# A nanobody against a bacterial ribosomal subunit interface protein

The target is a bacterial ribosomal subunit interface protein, possibly a single domain of it: MQINISGRSYEFSDDIQHYIQKRAKKLSRHIPNSLSLSVTMKRQKNSYTALVNHTTKKKIFHANAVSNHPTSALNQAMEKIESQIRRYKGRKRNIFKDLRYQGNMGQLIRNA

The starting nanobody, numbered sequentially along its chain, is: QVQLVESGGGLVQPGGSLRLSCAASGFTSSSGVMGWFRQDPGKEREFVAALQVYDGNPAYADSVKGRFTISRDNAKNTLYLQMNNPKPEDTAVYYCARSRLLVNRRIAEKYDYWGQGTQVTVSS

Backbone model:
Amino acid sequence: MQINISGRSYEFSDDIQHYIQKRAKKLSRHIPNSLSLSVTMKRQKNSYTALVNHTTKKKIFHANAVSNHPTSALNQAMEKIESQIRRYKGRKRNIFKDLRYQGNMGQLIRNA
Amino acid sequence: QVQLVESGGGLVQPGGSLRLSCAASGFTSSSGVMGWFRQDPGKEREFVAALQVYDGNPAYADSVKGRFTISRDNAKNTLYLQMNNPKPEDTAVYYCARSRLLVNRRIAEKYDYWGQGTQVTVSS
């Protein structure tokens, strides 16, 4: 999946870029045909806005979040994207609920 | 200091193969993108191939898809371009490039670090 980042009065660190890449890998596992993830971070004084677009063949998912910390804003926006994906998949499967499928995926990814 | 050094250029016959190498040194980041661009005299640099450093996810120009393969040896910090079935149109100076950021890898102006180039000539 292609990843594009952009900052407005904000400079992305390596740690945040690695985090974005790991979250992008998680998204690819939850929805087929993921094409790209676009992340924009805007800073205005003590406020950070994360804008996230996730593009697939069939649908574009949009979310944003605001926080006083850039990692928190990004995390909240990414969680909104994941929630939208779960709802999209649930509608296509006609109401099958996966109430027990909310594991922590970050610790299950091996770096070999 | 940060440095990109290309090697492996030369003369190749149509239908043959050639592998370009780009040794990267002085980079402390394991993030961003690396790529290959090419240029004919008097023309703009043309995107050939690039990958995301973290996961190796590749992108190719349409003109080289299925013929060229981009790869990276993480341990040696070396980028490769395997050029299979080259055509006379592939004749150019090939440049290795890098950005620390996950930028649009098809856009030459987004890359901050460039090698000196290596000549590839495909005989007609």

Every structure and effect described here comes from computation, and none from experiment.

## The three binding loops

Our first trial is R100->N + V103->E, both in the nanobody's CDR3. R100 makes a backbone hydrogen bond to Q17 on the target's helix, and V103 grazes N4 on the target's first strand. The predicted effect is strongly negative, and the starting design remains the incumbent. The variant cannot be placed on the target with confidence. Removing a positive charge and adding a negative one may unsettle the loop, but we cannot separate the two changes.

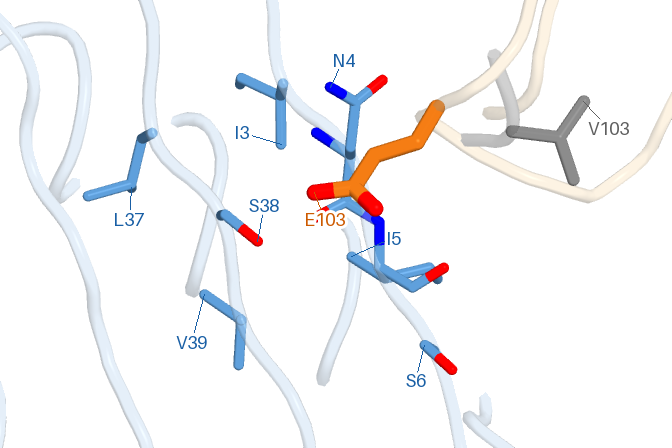
V103->E is overlaid on the starting pose near target I3, N4 and I5, with the old side chain gray, the new one orange and the target's residues blue. These views use one predicted model apiece and draw its polar contacts as dashes; the text counts only contacts that most of the models share.

Next we try S29->Y + Q52->I. In CDR1, S29 only brushes target D14, while Q52 in CDR2 hydrogen-bonds to the backbone of target M1 and I3. Predicted affinity decreases sharply, and no reliable pose emerges. An isoleucine side chain cannot make those hydrogen bonds, which is one plausible cost. The bulky tyrosine could be another.

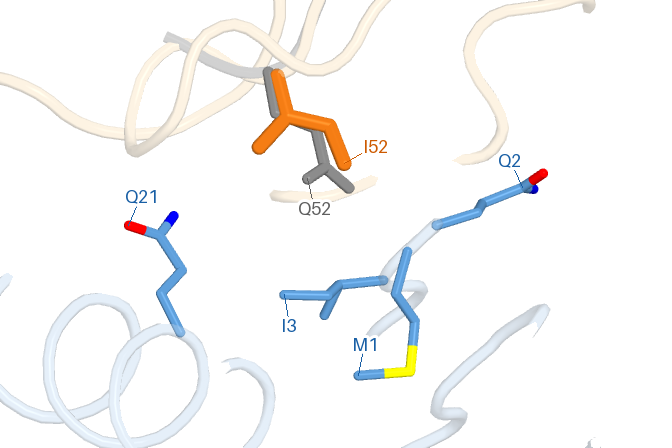
Q52->I is overlaid on the starting pose beside target M1, Q2, I3 and Q21.

Now take S31->W + R105->K. The nanobody's S31 rests against target Q17 and hydrogen-bonds to Q21, whereas R105 hardly reaches target Q2. This pair is expected to reduce affinity greatly, and its placement is uncertain. Lysine is a conservative substitute, so I suspect the tryptophan, which may be too large for a spot so close to the helix.

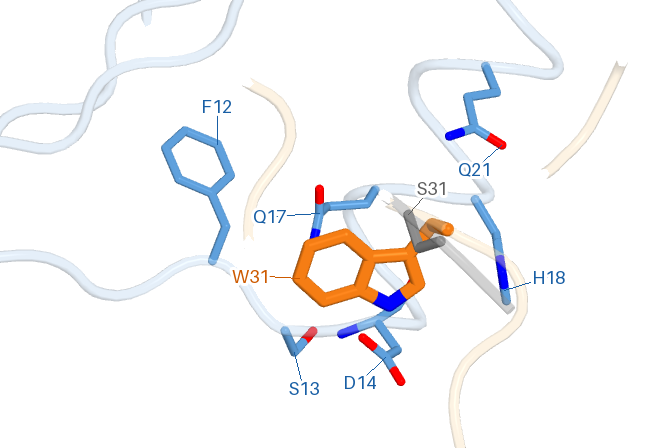
S31->W is overlaid on the starting pose near target D14, Q17, H18 and Q21.

We stay in CDR1 for S30->E + S31->P. S30 has no lasting contact with the target, and S31 is the serine we just saw against target Q17 and Q21. The predicted effect is again strongly negative, with no dependable pose. Glutamate may be repelled by the target's nearby D14, and proline gives up the serine hydroxyl while restricting the backbone.

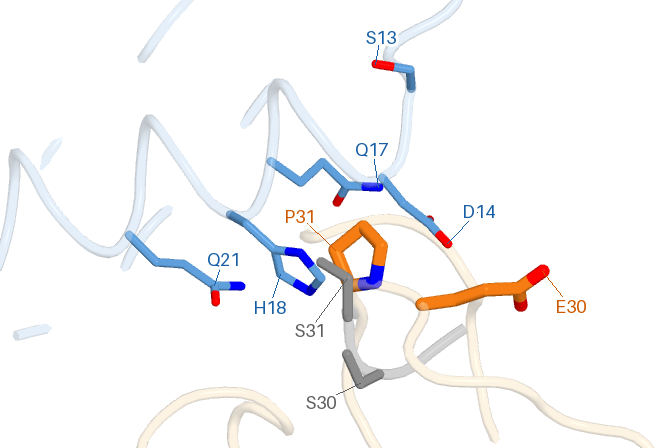
S30->E + S31->P is overlaid on the starting pose near target D14, Q17, H18 and Q21.

## CDR2 and the target's first strand

The next trial is Q52->Y + R105->M. Recall that Q52 bonds to the backbone of target M1 and I3, and that R105 just grazes target Q2. Here predicted affinity increases, and the variant becomes the incumbent.

Y52 keeps a hydrogen bond to the I3 backbone and also packs against that residue, while M105 makes a backbone hydrogen bond to Q2. Tyrosine plausibly suits an exposed strand because it offers a polar tip and a hydrophobic ring together, although either change could be responsible. CDR1 adjusts too. S30 gains backbone bonds to target D14 and H18, and S31 settles against D14 while losing its bond to Q21.

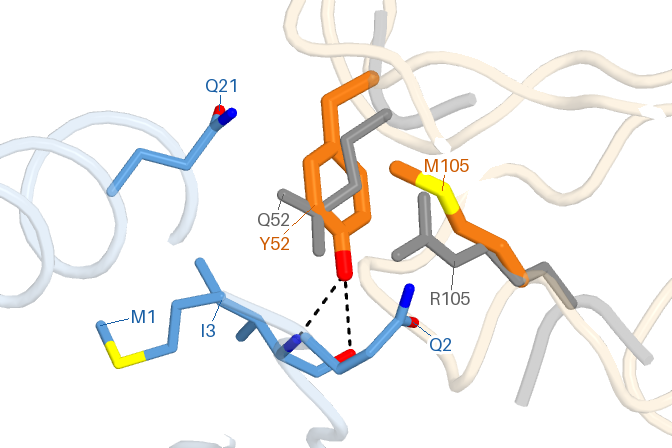
Q52->Y + R105->M is shown with target M1, Q2, I3 and Q21.

From this incumbent we try Y52->H + D55->N. Y52 both packs against target I3 and bonds to its backbone, and D55, also in CDR2, lightly touches target Q21. We get a large decrease in predicted affinity and no trustworthy pose. Histidine is aromatic but shorter, so it may not reach the strand as tyrosine does. The loss of the aspartate's charge could also matter.

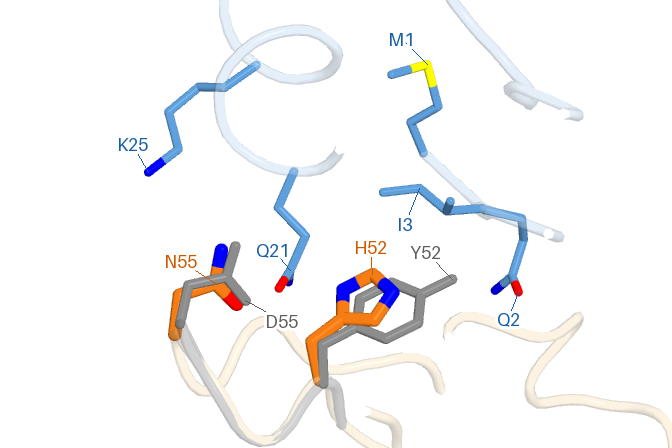
Y52->H + D55->N is overlaid on the incumbent's pose near target M1, I3, Q21 and K25.

Then comes Y52->Q + L102->E, which pairs the tyrosine at target I3 with a central CDR3 residue. L102 packs against target I3, I5, Q17, I20 and Q21, and its backbone hydrogen-bonds to I5 and Q17. The predicted effect is severely negative, and the variant finds no convincing placement. The starting design had a pose with Q52, so glutamate is the likelier problem. Burying a charge among three isoleucines should be costly.

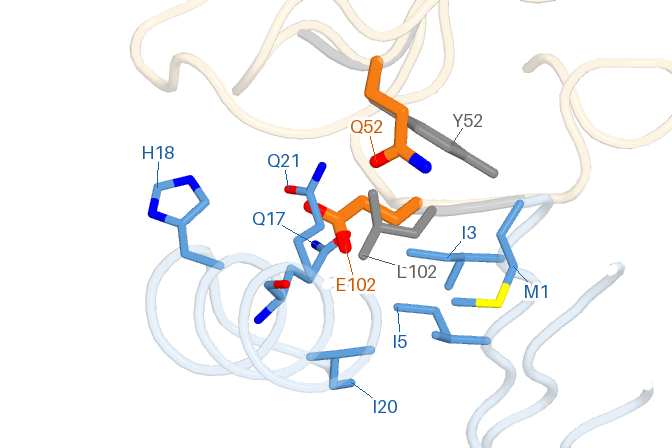
Y52->Q + L102->E is overlaid on the incumbent's pose among target I3, I5, Q17, I20 and Q21.

## CDR1, CDR3 and the target's helix

Consider S30->K + R106->P. By now S30 hydrogen-bonds to target D14 and H18 through both backbone and side chain, while R106 in CDR3 has only a glancing contact with target Q2. These changes are expected to enhance affinity, so both join Y52 and M105 in the incumbent.

K30 keeps just the backbone bonds, and P106 still only skims Q2. The new contacts appear elsewhere: S31 hydrogen-bonds to target D14, V103 pairs backbone to backbone with target I3, and the nanobody's N104 packs against target N4. Proline may steady CDR3 along the strand, and lysine may like the acidic D14 nearby, but neither is tested alone.

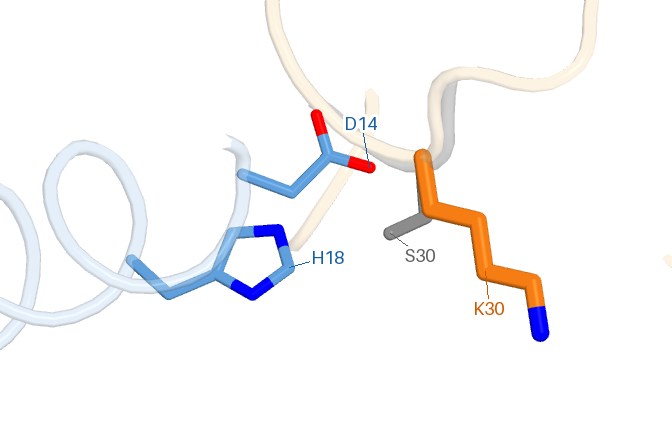
S30->K is shown with target D14 and H18.

Next is D55->N + L102->I. D55 sits at the fringe of target Q21, and L102 reaches between the target's strand and helix. Predicted affinity decreases steeply. N55 remains at the fringe, and I102 keeps the backbone bonds and most of the packing, losing only its packing against Q17. Isoleucine branches closer to the backbone and may fit less well, but so small a difference in contacts hardly explains so large an effect.

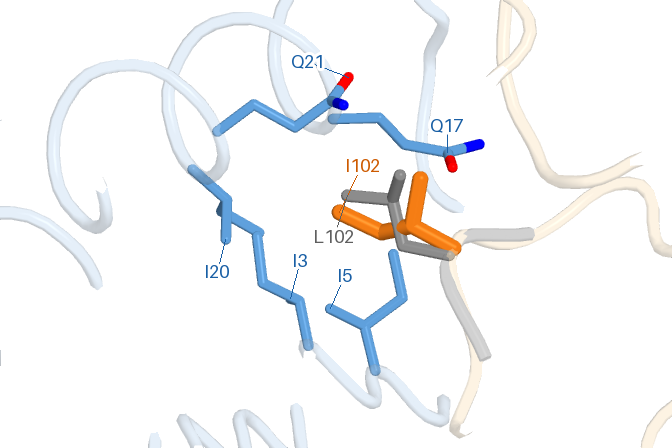
L102->I is shown among target I3, I5, Q17, I20 and Q21.

Back in CDR1, we try K30->R + S31->N. The K30 backbone bonds to target D14 and H18, and S31 both packs against and hydrogen-bonds to target D14 and Q17. The pair is expected to reduce affinity substantially.

R30 loses the H18 bond. N31 bonds to the D14 backbone and to Q21, and still packs against Q17. Farther away, Y54 comes off target Q21 and L102 comes off target I20. My reading is that the larger side chains shift the nanobody on the helix.

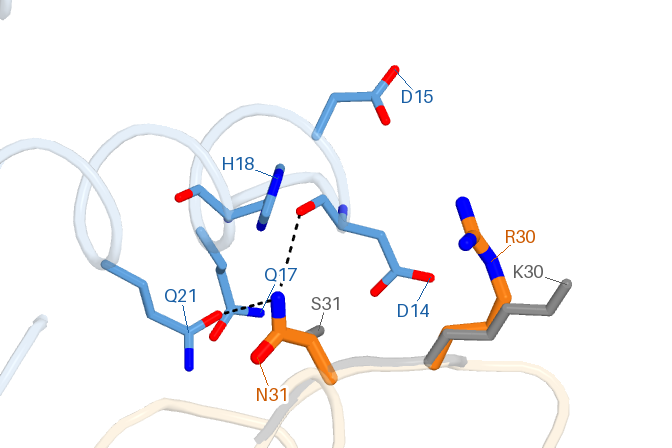
K30->R + S31->N is shown with target D14, Q17, H18 and Q21.

The same two residues, which hold target D14, Q17 and H18, now receive K30->T + S31->P. The predicted effect is negative, and we keep the incumbent. Neither new residue stays in contact with the target. S29 loses a hydrogen bond to target D14, and L102 loses target I20 and Q21. D55 now packs against Q21 and R100 bonds to the backbone of target F12, but these gains apparently do not make up for CDR1 letting go.

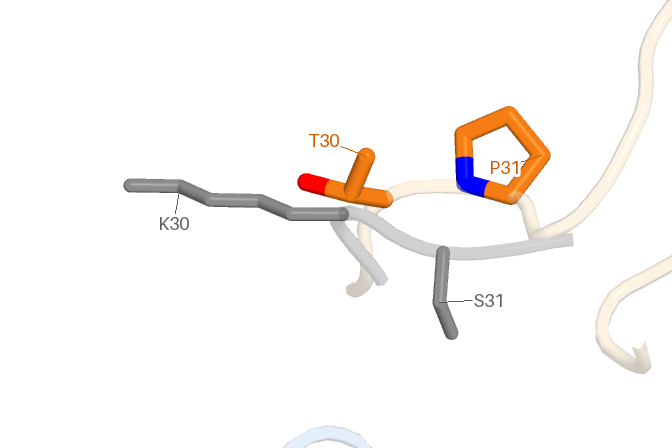
K30->T + S31->P is shown with the old binder overlaid on the new pose, and no target residue is close enough to draw.

## Between strand and helix

We turn to Y54->V + V103->I. Y54 in CDR2 lies against target H18 and Q21, and V103 pairs with the backbone of target I3. There is a large decrease in predicted affinity. I103 preserves the pairing, but V54 scarcely reaches either helix residue. K30 also loses its bond to H18, S31 its bond to target D14, and L102 its packing against target I20. This suggests that the tyrosine ring helps seat the whole nanobody, though I103 may contribute to the loss.

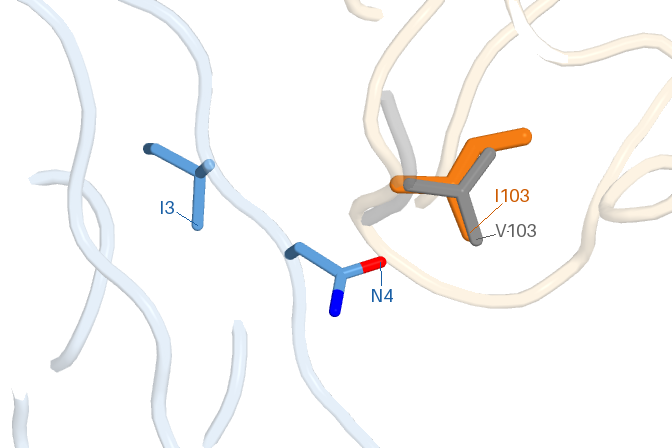
V103->I is shown beside target I3 and N4.

Now R100->L + L102->Q. R100 has its backbone bond to target Q17, and L102 fills the space lined by target I3, I5 and I20. The predicted effect is strongly negative, with no reliable pose. Glutamine is uncharged, but its amide probably finds few partners in that hydrophobic space. Replacing the arginine may do harm of its own.

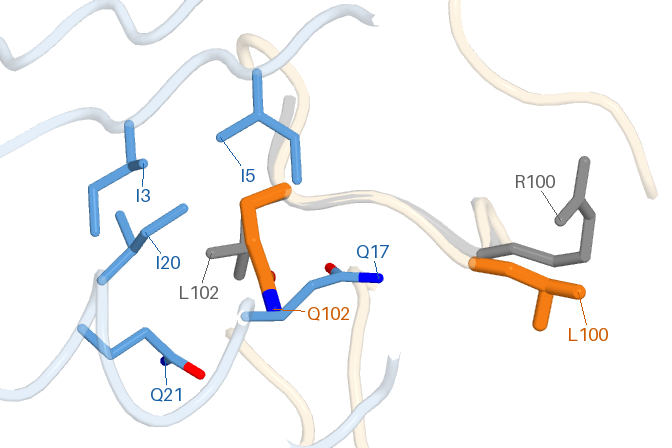
R100->L + L102->Q is overlaid on the incumbent's pose among target I3, I5, Q17, I20 and Q21.

In the next trial, Y52->Q + L101->N, both old residues lie on the target's strand, Y52 against I3 and L101 against I5. Predicted affinity decreases. Q52 leaves I3 and hydrogen-bonds to target Q21 instead. N101 still packs against I5 and adds a bond to target Q17, while L102 loses target I20. The new polar contacts seem a poor exchange for the lost packing.

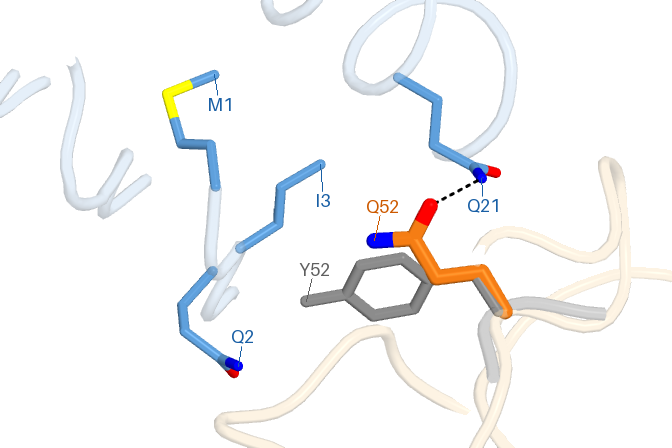
Y52->Q is shown with target M1, Q2, I3 and Q21.

At those same positions, facing target I3 and I5, we try Y52->R + L101->F. This is expected to reduce affinity markedly. R52 bonds to the backbone of target M1 in place of I3, and F101 packs against both I5 and target E11. Meanwhile V103 loses its pairing with I3, L102 loses target I20, and S31 loses its bond to target D14. The new side chains may be pulling the loops out of alignment.

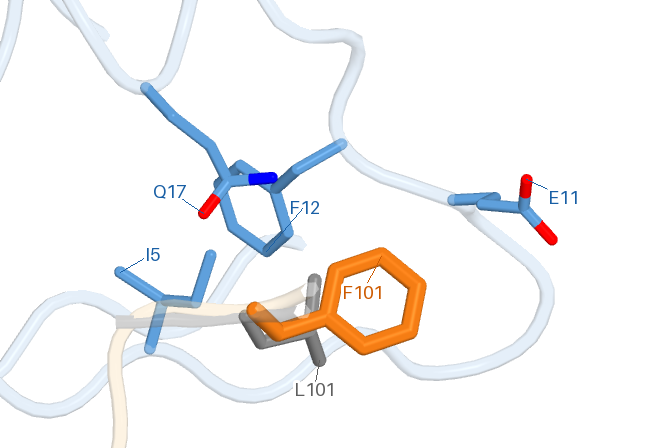
L101->F is shown with target I5, E11, F12 and Q17.

Then we have Y52->Q + S99->P. Y52 holds target I3 as before, and S99, early in CDR3, has no consistent contact with the target. Predicted affinity decreases greatly, and the pose is uncertain. Other designs with Q52 do retain a pose, so I suspect that proline distorts the approach to the nanobody's residues 100 to 103.

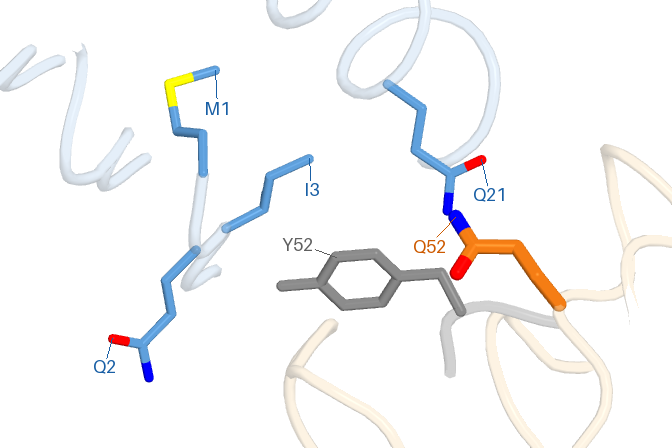
Y52->Q is overlaid on the incumbent's pose beside target M1, Q2, I3 and Q21.

## The interface as a whole

The best design overall carries S30->K + Q52->Y + R105->M + R106->P. Its predicted affinity is far higher than that of the starting design, and its interface is modelled with confidence.

Its sequence is: QVQLVESGGGLVQPGGSLRLSCAASGFTSKSGVMGWFRQDPGKEREFVAALYVYDGNPAYADSVKGRFTISRDNAKNTLYLQMNNPKPEDTAVYYCARSRLLVNMPIAEKYDYWGQGTQVTVSS

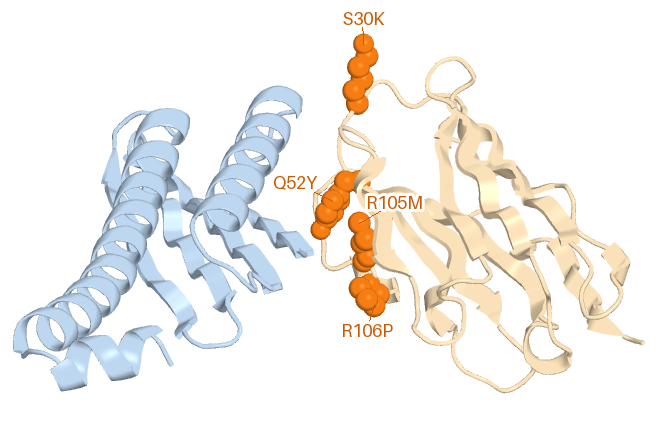
The whole final complex is shown with the target pale blue, the nanobody pale orange and the side chains that differ from the start as orange spheres.

So what does this target want? The predictions favor a CDR3 that runs along the target's first strand, making backbone bonds from L102 to I5, V103 to I3 and M105 to Q2. At its center they favor leucine at 102, packed against target I3, I5 and I20, with L101 alongside, R100 bonded to target Q17 and P106 just beyond. In CDR2 they favor two tyrosines, Y52 on target I3 and Y54 on target H18 and Q21. In CDR1 they favor small hydroxyl side chains at 29 and 31 to bond with target D14, and K30 between them, its backbone holding D14 and H18.

Because the changes come in pairs, the cautions are tentative. The predictions argue against charged, polar or beta-branched residues at nanobody position 102, against giving up either tyrosine, against larger side chains or proline at 31, and against proline at 99. They also disfavor gaining a hydrogen bond at the price of the packing between the target's strand and helix.